# Tuning a nanobody against a Burkholderia anti-sigma factor antagonist

The target was an anti-sigma factor antagonist from Burkholderia. The site was a largely hydrophobic patch of helices and adjoining loops, with charged residues around its rim.

Target sequence: MTTCRCWRWNVCRVDRFTSVTGTLGETMLTEMSNSGDIKVIKVLPQRFDASVAPQIRDELVSLARQGVAKLVLDLQCVKFVDSSGLGAMVSGFKALGGKGDIVLCGVADGVKSMLQLTRMDRVFAVVPDTDAACAHLQA

Starting nanobody (VHH): EVQLVESGGGLVQPGRSLTLSCAASGSTFSTYFMGWYRQAPGKQRELVAAILFDFTRYADSVKGRFTISRDNAKNSIYLQMNSLRPEDTALYYCARFDFSRGYFDYWGQGTQVTVSS

Here is the predicted structure of the unmutated complex.
């Protein structure tokens, strides 16, 4: 069964019973695009946990170190975030060094509740979709 | 079986310092979101400081005066409170957030801090 309703049909995985075609030693965990000077990063795994967090962290930190200051994390495929996933997001935020921002969109209710309870919604603005996220970052 | 035990509270004069400790019984707090909360009489409980791995956050009212830290070997977190003000008077709690359950699953009993002449 197709598991994630994504507007970008080629980035969401079918359910885990279908074929897996990943190349040995390489796993695509994010899909990136640009909207002007804004980098849009779609997190593809449904579980943003310890199994994927180190690689995603390194991608976010690398972008920050390359001078990307405006980031959108699109979490529409993500159903669950644990401490490792949140840690990855905050590592990216810290790498910006106060010179940029990370905006979250497509956030499922359970993830939004976690962000509210941990007060991380004060660190990361949460907006409905990528258009709203880009508008937020252009202010 | 997890227990959080706060200590280090007391009565101090304005401008002085205190260090609060929160010892967790059991293991693995190093992967948890941990926070210090406080509740003053007649007020709602508020987050004072939080730590997740090396990331720390502070309420605006304590920023620059309070420092949260963690000692994984002692399974403990600390709150260094400098330049104390009467407004810091409260019952201080430590708490642990369980991401798999989606709520704070353990709270300490609290330690009283009173800042008064």
């Amino acid at each position: 069964m197709t598991t994630c309703r994504c507007w970008r049909w080629n980035v969401c995985r079918v359910d885990r019973f279908t074929s897996v075609t990943g190349t040995l030693g390489e796993t695509m965990l994010t899909e990136m695009s640009n909207s002007g000077d804004i980098k849009v990063i779609k997190v593809l795994p449904q579980r943003f946990d310890a199994s994927v967090a180190p690689q995603i962290r390194d991608e976010l930190v690398s972008l920050a170190r390359q001078g990307v200051a405006k980031l959108v994390l699109d979490l529409q495929c993500v159903k669950f975030v644990d401490s490792s996933g949140l840690g990855a997001m905050v590592s990216g935020f810290k790498a910006l060094g106060g010179k940029g921002d990370i905006v979250l969109c497509g956030v499922a209710d359970g993830v939004k509740s976690m962000l509210q309870l941990t007060r991380m919604d004060r660190v990361f603005a949460v907006v409905p979709d990528t258009d709203a996220a880009c508008a937020h970052l252009q202010a | 079986e997890v227990q959080l035990v706060e200590s280090g509270g007391g009565l101090v004069q304005p401008g002085r310092s205190l260090t609060l400790s929160c010892a967790a019984s059991g293991s693995t707090f190093s992967t948890y979101f941990m926070g210090w909360y406080r509740q003053a009489p007649g007020k709602q409980r508020e987050l004072v400081a939080a730590i997740l791995f090396d990331f720390t956050r502070y309420a605006d009212s304590v920023k620059g005066r309070f420092t949260i830290s963690r000692d994984n070997a002692k399974n403990s977190i600390y709150l260094q409170m400098n330049s104390l003000r009467p407004e810091d008077t409260a019952l201080y709690y430590c708490a642990r957030f369980d991401f798999s359950r989606g709520y704070f699953d353990y709270w300490g009993q609290g330690t009283q801090v009173t800042v008064s002449s």

Every structure and binding effect here is a computed prediction, plausible but never measured. Numbering runs sequentially along each chain, without an antibody scheme, and residues belong to the nanobody unless labelled as the target's.

Initially, F33 in CDR1, L52, F53 and F55 in CDR2, and F97 and F99 in CDR3 covered the patch. Each variant was built on the current lead, the best design up to that point.

## 1. L52I, F97I and F99L

L52 rested on target L86, F97 on target M114, L117 and T118, and F99 on target D82, S83, L86 and M114. Once L52I, F97I and F99L were in the sequence, predicted affinity was far lower.

No reliable binding pose emerged. The smaller aliphatic side chains probably could not fill the space left by the rings, although no replacement was isolated.

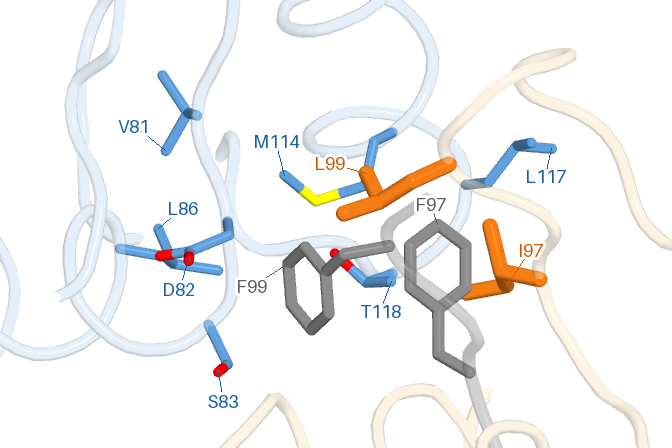
F99L and F97I near target L86, M114 and L117, with old side chains gray, new ones orange and target residues blue. These views use one predicted model apiece and draw its polar contacts as dashes; a bond that most other predictions lack is treated as absent in the text.

## 2. T31S, F33M, S100Y and G102N

T31 made a backbone hydrogen bond with target S83, and F33 lay against target T118 and M120. S100 grazed target F80, as G102 did target L117. Following these four replacements, the complex showed severely impaired binding in the prediction.

The nanobody could not be placed with confidence, so no contacts identified the cause.

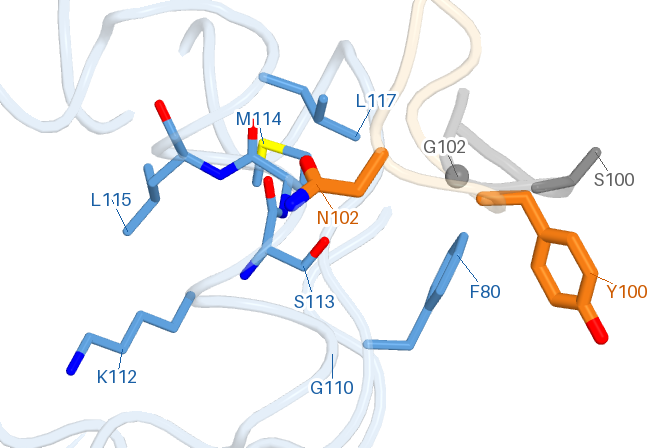
S100Y and G102N overlaid on the earlier pose, near target F80, G110, M114 and L117.

## 3. T31S, F33L, S100R and F104W

This variant again altered the residues facing target S83, T118, M120 and F80, plus F104, which brushed target L117. When the set was introduced into the current lead, modelled binding was greatly weakened.

The pose was again uncertain. Variants 2 and 3 both removed the F33 ring, but they also shared T31S and the loss of S100, leaving the cause open.

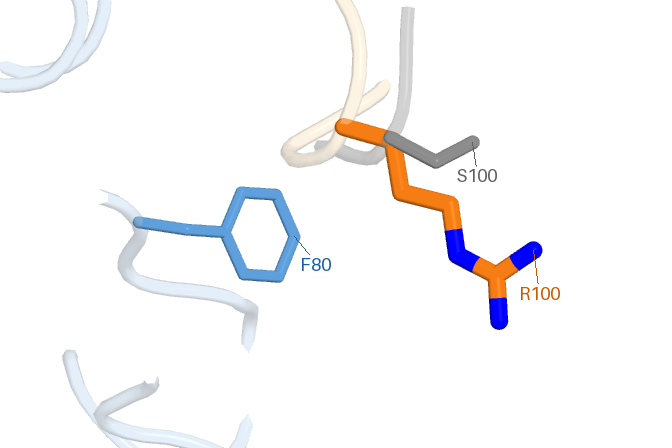
S100R overlaid on the earlier pose, beside target F80.

## 4. F99Y

F99Y added a hydroxyl to the ring lying among target D82, S83, L86 and M114. The variant was predicted to bind far less tightly than the current lead.

It had no dependable pose. Burying a hydroxyl without a partner is costly, which may have been the trouble here.

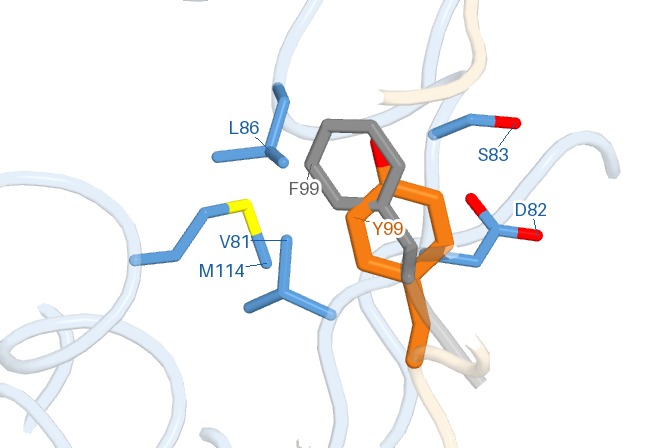
F99Y among target D82, S83, L86 and M114.

## 5. F99W

F99W put a larger ring system at the same spot, between target L86 and M114. With it in the sequence, computed affinity fell steeply.

No convincing complex formed. Together with F99Y, this suggested a snug pocket with little tolerance for extra bulk or polarity. The starting design remained the current lead.

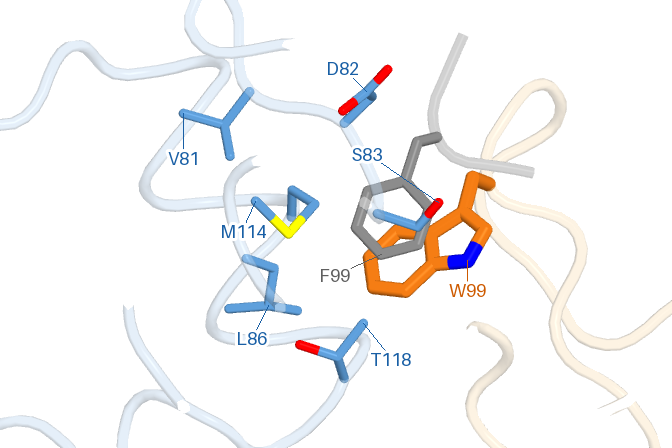
F99W among target D82, L86, M114 and T118.

## 6. G102N

G102, lacking a side chain, only skimmed target L117. Following G102N alone, the complex showed greatly improved predicted binding, and this variant became the current lead.

N102 hydrogen-bonded to the backbone of target G110 and M114 and leaned on that methionine. Elsewhere, F99 reached target F80, while D54 lost its backbone hydrogen bond with target K94. The new amide probably anchored CDR3 to the helix, a benefit apparently masked in variant 2.

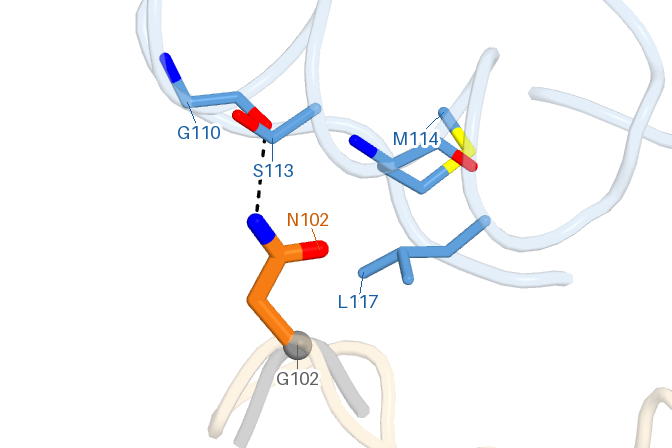
G102N beside target G110, S113, M114 and L117.

## 7. F33L, T56K, N102G and Y103F

F33 contacted target T118 and M120, and N102 held target G110 and M114, while T56 and Y103 had no consistent partners. When all four replacements entered the current lead, predicted binding weakened sharply.

The pose was unresolved. Undoing G102N was a likely contributor, though the other changes may also have mattered.

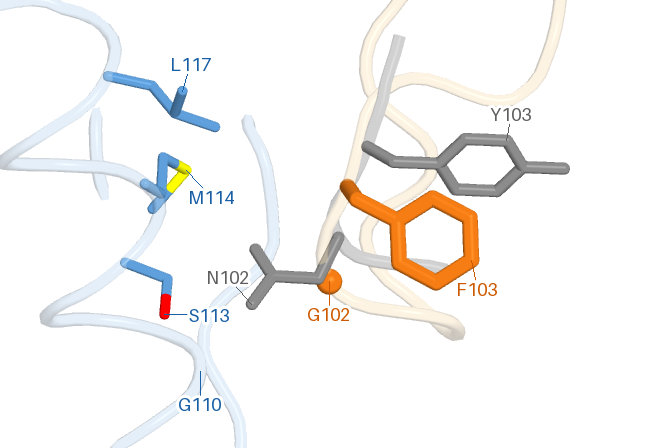
N102G and Y103F with target G110, M114 and L117.

## 8. R57I

R57 lay against target V123, close to another positive charge, target R122. The R57I variant was predicted to bind more tightly than the current lead and took its place.

I57 settled against target R119, and N102 lost its hydrogen bond to target M114. Relief of charge repulsion was a plausible explanation, and the long carbon stem of an arginine can also offer isoleucine a nonpolar surface.

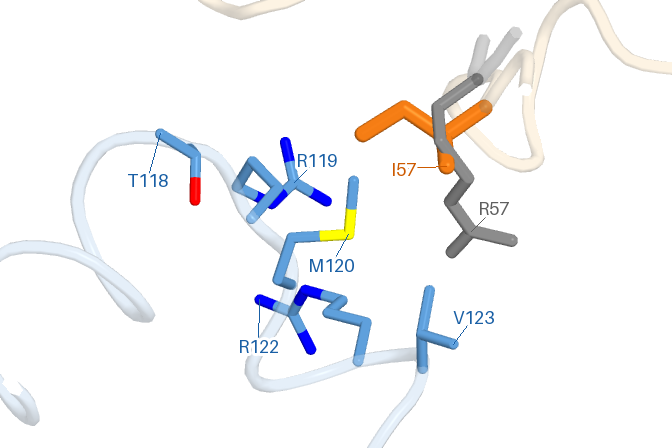
R57I near target R119, M120, R122 and V123.

## 9. F33Q, F55Y, F97W and N102L

F33 touched target T118, F55 sat among target V90, K94, M120 and V123, and F97 covered target M114, L117 and T118. N102 bonded to target G110. Once these replacements were present, expected affinity was much lower.

No trustworthy pose remained. Added polarity or bulk on the hydrophobic patch could have been responsible, as could losing the amide at 102.

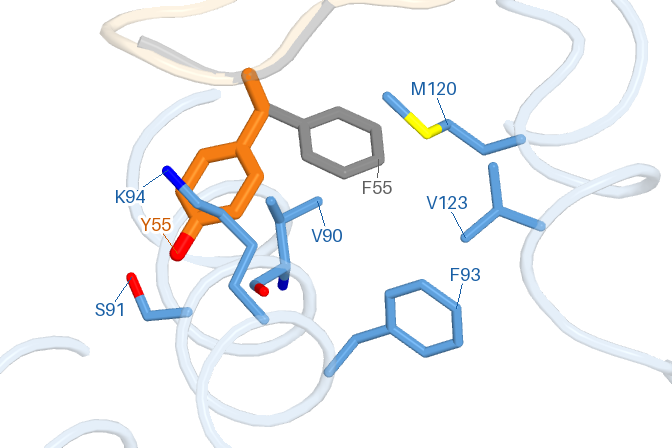
F55Y overlaid on the earlier pose, among target V90, F93, K94, M120 and V123.

## 10. T31S, F33L, I57N and N102G

The old residues met target S83, T118, R119 and G110, respectively, with N102 also touching target M114. Following the replacements, the modelled complex showed heavily impaired binding.

S31 and L33 kept their predecessors' contacts. N57 hydrogen-bonded to the backbone of target R119, and Y37 to that of target L117, but G102 merely brushed target L117. The new hydrogen bonds seemingly did not repay the loss of the N102 anchor and the nonpolar I57 contact.

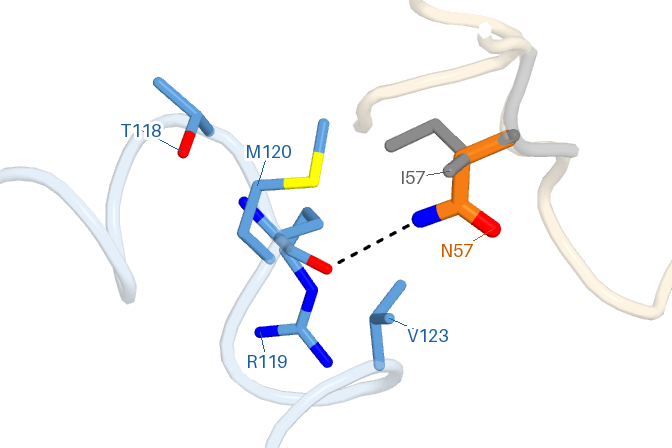
I57N near target T118, R119, M120 and V123.

## 11. Y32A, Y103A and F104W

Neither Y32 nor Y103 had a lasting target contact, and F104 only grazed target L117. When these replacements were introduced, predicted binding improved, and all three were carried forward.

W104 hydrogen-bonded to the backbone of target L117. F33 gained contact with target L86, while F53 lost contact with target S83. Tryptophan's ring NH, a donor that phenylalanine lacks, may explain the gain, but the alanines could have contributed.

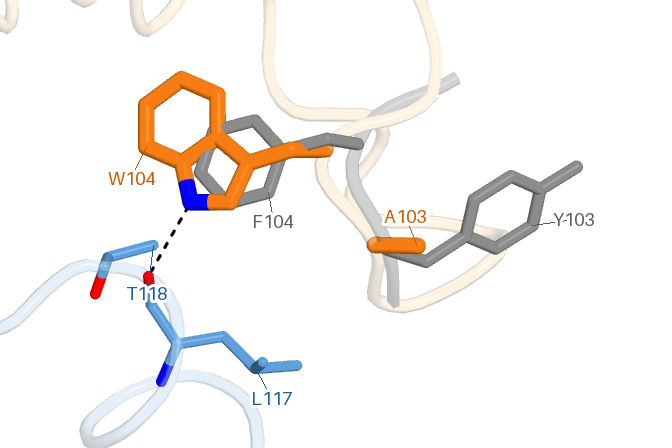
F104W and Y103A with target L117 and T118.

## 12. T31S, F33M, S100Y and D105A

T31 bonded to target S83, F33 touched target L86, T118 and M120, and S100 skimmed target F80. D105 had no regular partner. The variant was computed to bind more tightly than the current lead and succeeded it.

S31 preserved the backbone bond, M33 retained only target T118, and A105 stayed unengaged. Y100 now rested on target F80, and I57 extended to target M120, either of which might have helped. Three of these replacements had appeared in variant 2, so their effect seemed to depend on the surrounding sequence.

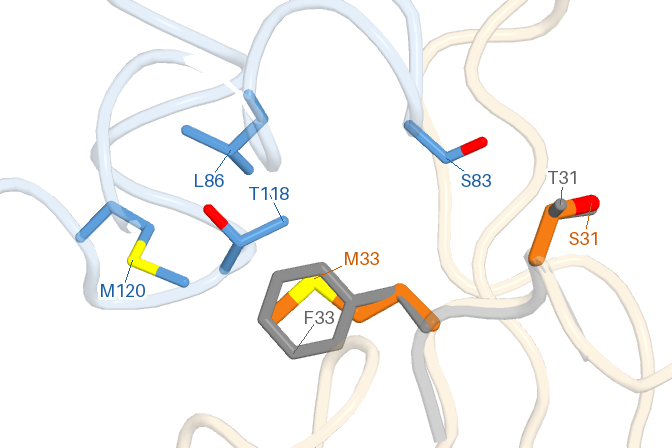
F33M and T31S near target S83, L86, T118 and M120.

## 13. F53Y, I57L, Y100E and N102G

F53 lay on target G87, I57 on target R119 and M120, and Y100 on target F80, while N102 engaged target G110 and M114. Once all four were replaced, predicted affinity was about the same, and the current lead was retained.

Y53 and L57 kept the same partners. G102 lost the anchor, whereas E100 still touched target F80 and added a salt bridge to target R47. That gain may have offset the loss.

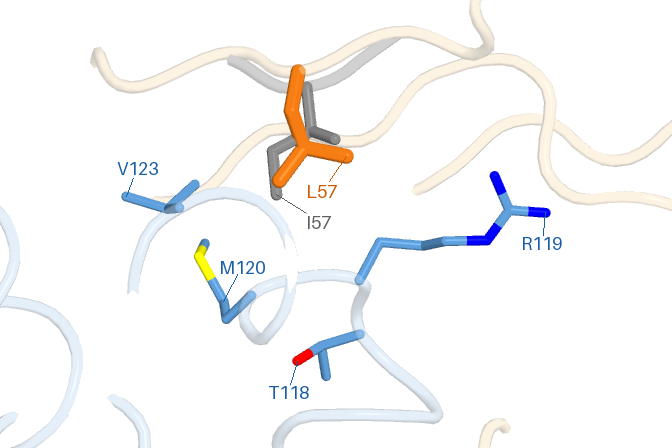
I57L beside target T118, R119, M120 and V123.

## 14. I57R, Y100S and N102G

These replacements restored the starting residues where I57 met target R119 and M120, Y100 met target F80, and N102 met target G110 and M114. Following the reversions, the complex showed far poorer predicted binding.

R57 lay against the like-charged target R119, while S100 and G102 made only glancing contacts. The pose shifted, moving L52 from target S83 and L86 to target T118 and separating L47 from target R119. Repulsion and lost CDR3 support probably acted together.

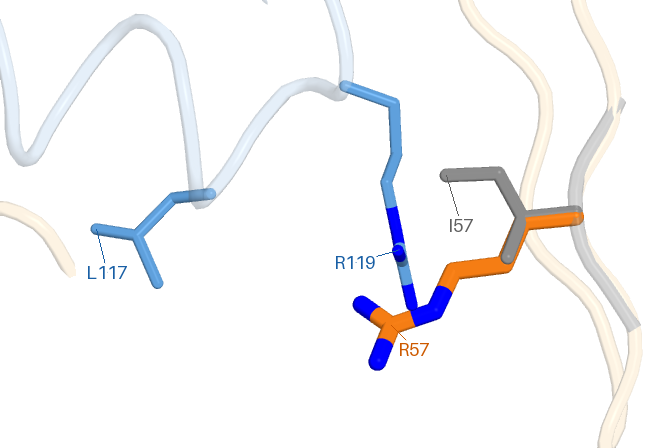
I57R near target L117 and R119, with the old binder overlaid on the new pose.

## 15. S31N

S31 made a backbone hydrogen bond with target S83. When S31N was introduced into the current lead, modelled binding was essentially unchanged, and serine stayed.

N31 made the same bond, as threonine had, suggesting that the side chain mattered little among these three.

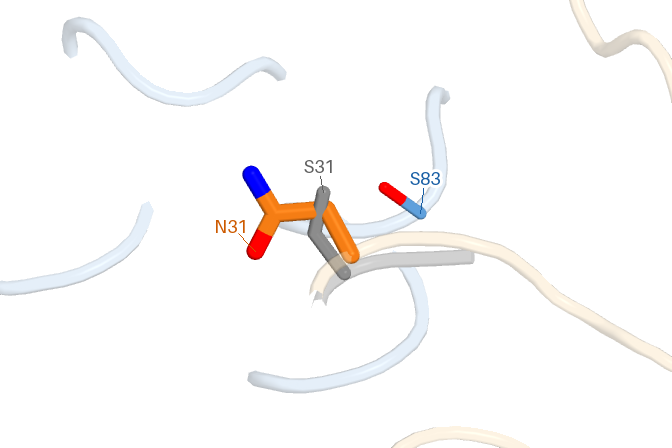
S31N beside target S83.

## 16. F53Y

F53 rested on target G87. The F53Y variant was predicted to bind about as tightly as the current lead and was not adopted.

Y53 kept that contact. Presumably a hydroxyl had room here that it lacked at position 99.

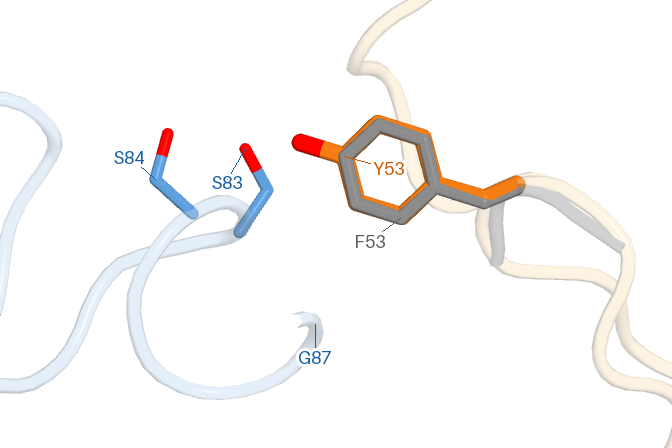
F53Y near target S83, S84 and G87.

## The final design and what the target favored

Variant 12 was the best overall, with far stronger predicted binding than the start. It carried T31S, Y32A, F33M, R57I, S100Y, G102N, Y103A, F104W and D105A.

Final nanobody: EVQLVESGGGLVQPGRSLTLSCAASGSTFSSAMMGWYRQAPGKQRELVAAILFDFTIYADSVKGRFTISRDNAKNSIYLQMNSLRPEDTALYYCARFDFYRNAWAYWGQGTQVTVSS

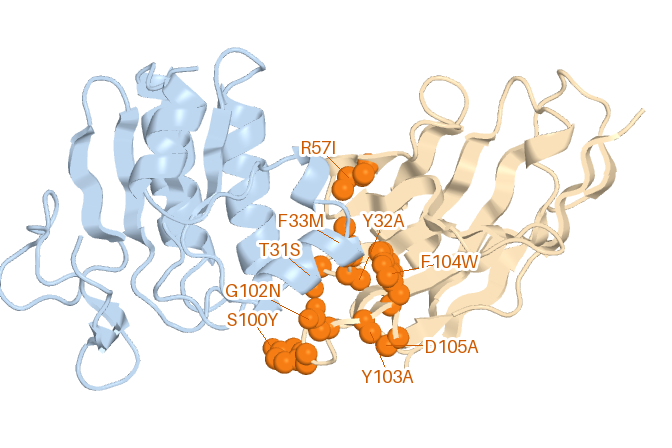
The final complex, with the target pale blue, the binder pale orange and side chains that differ from the start as orange spheres.

The predictions favored a hydrophobic centre: L52 on target L86 and M120, F55 among target V90, F93 and V123, F97 over target M114, L117 and T118, and F99 between target F80, L86 and M114. The case for phenylalanine was clearest at 99, since the other three changed only in groups.

Around that centre, single replacements supported asparagine at 102, bonding to the target backbone, and nonpolar isoleucine at 57. Grouped replacements supported W104 by target L117 and Y100 on target F80. In the final model, salt bridges joined D54 to target K94 and D60 to target R122, while positions 31 and 53 tolerated conservative changes.

The predictions argued against a larger or more polar ring at 99, a positive charge at 57 beside target R119 and R122, and glycine at 102 without a compensating contact.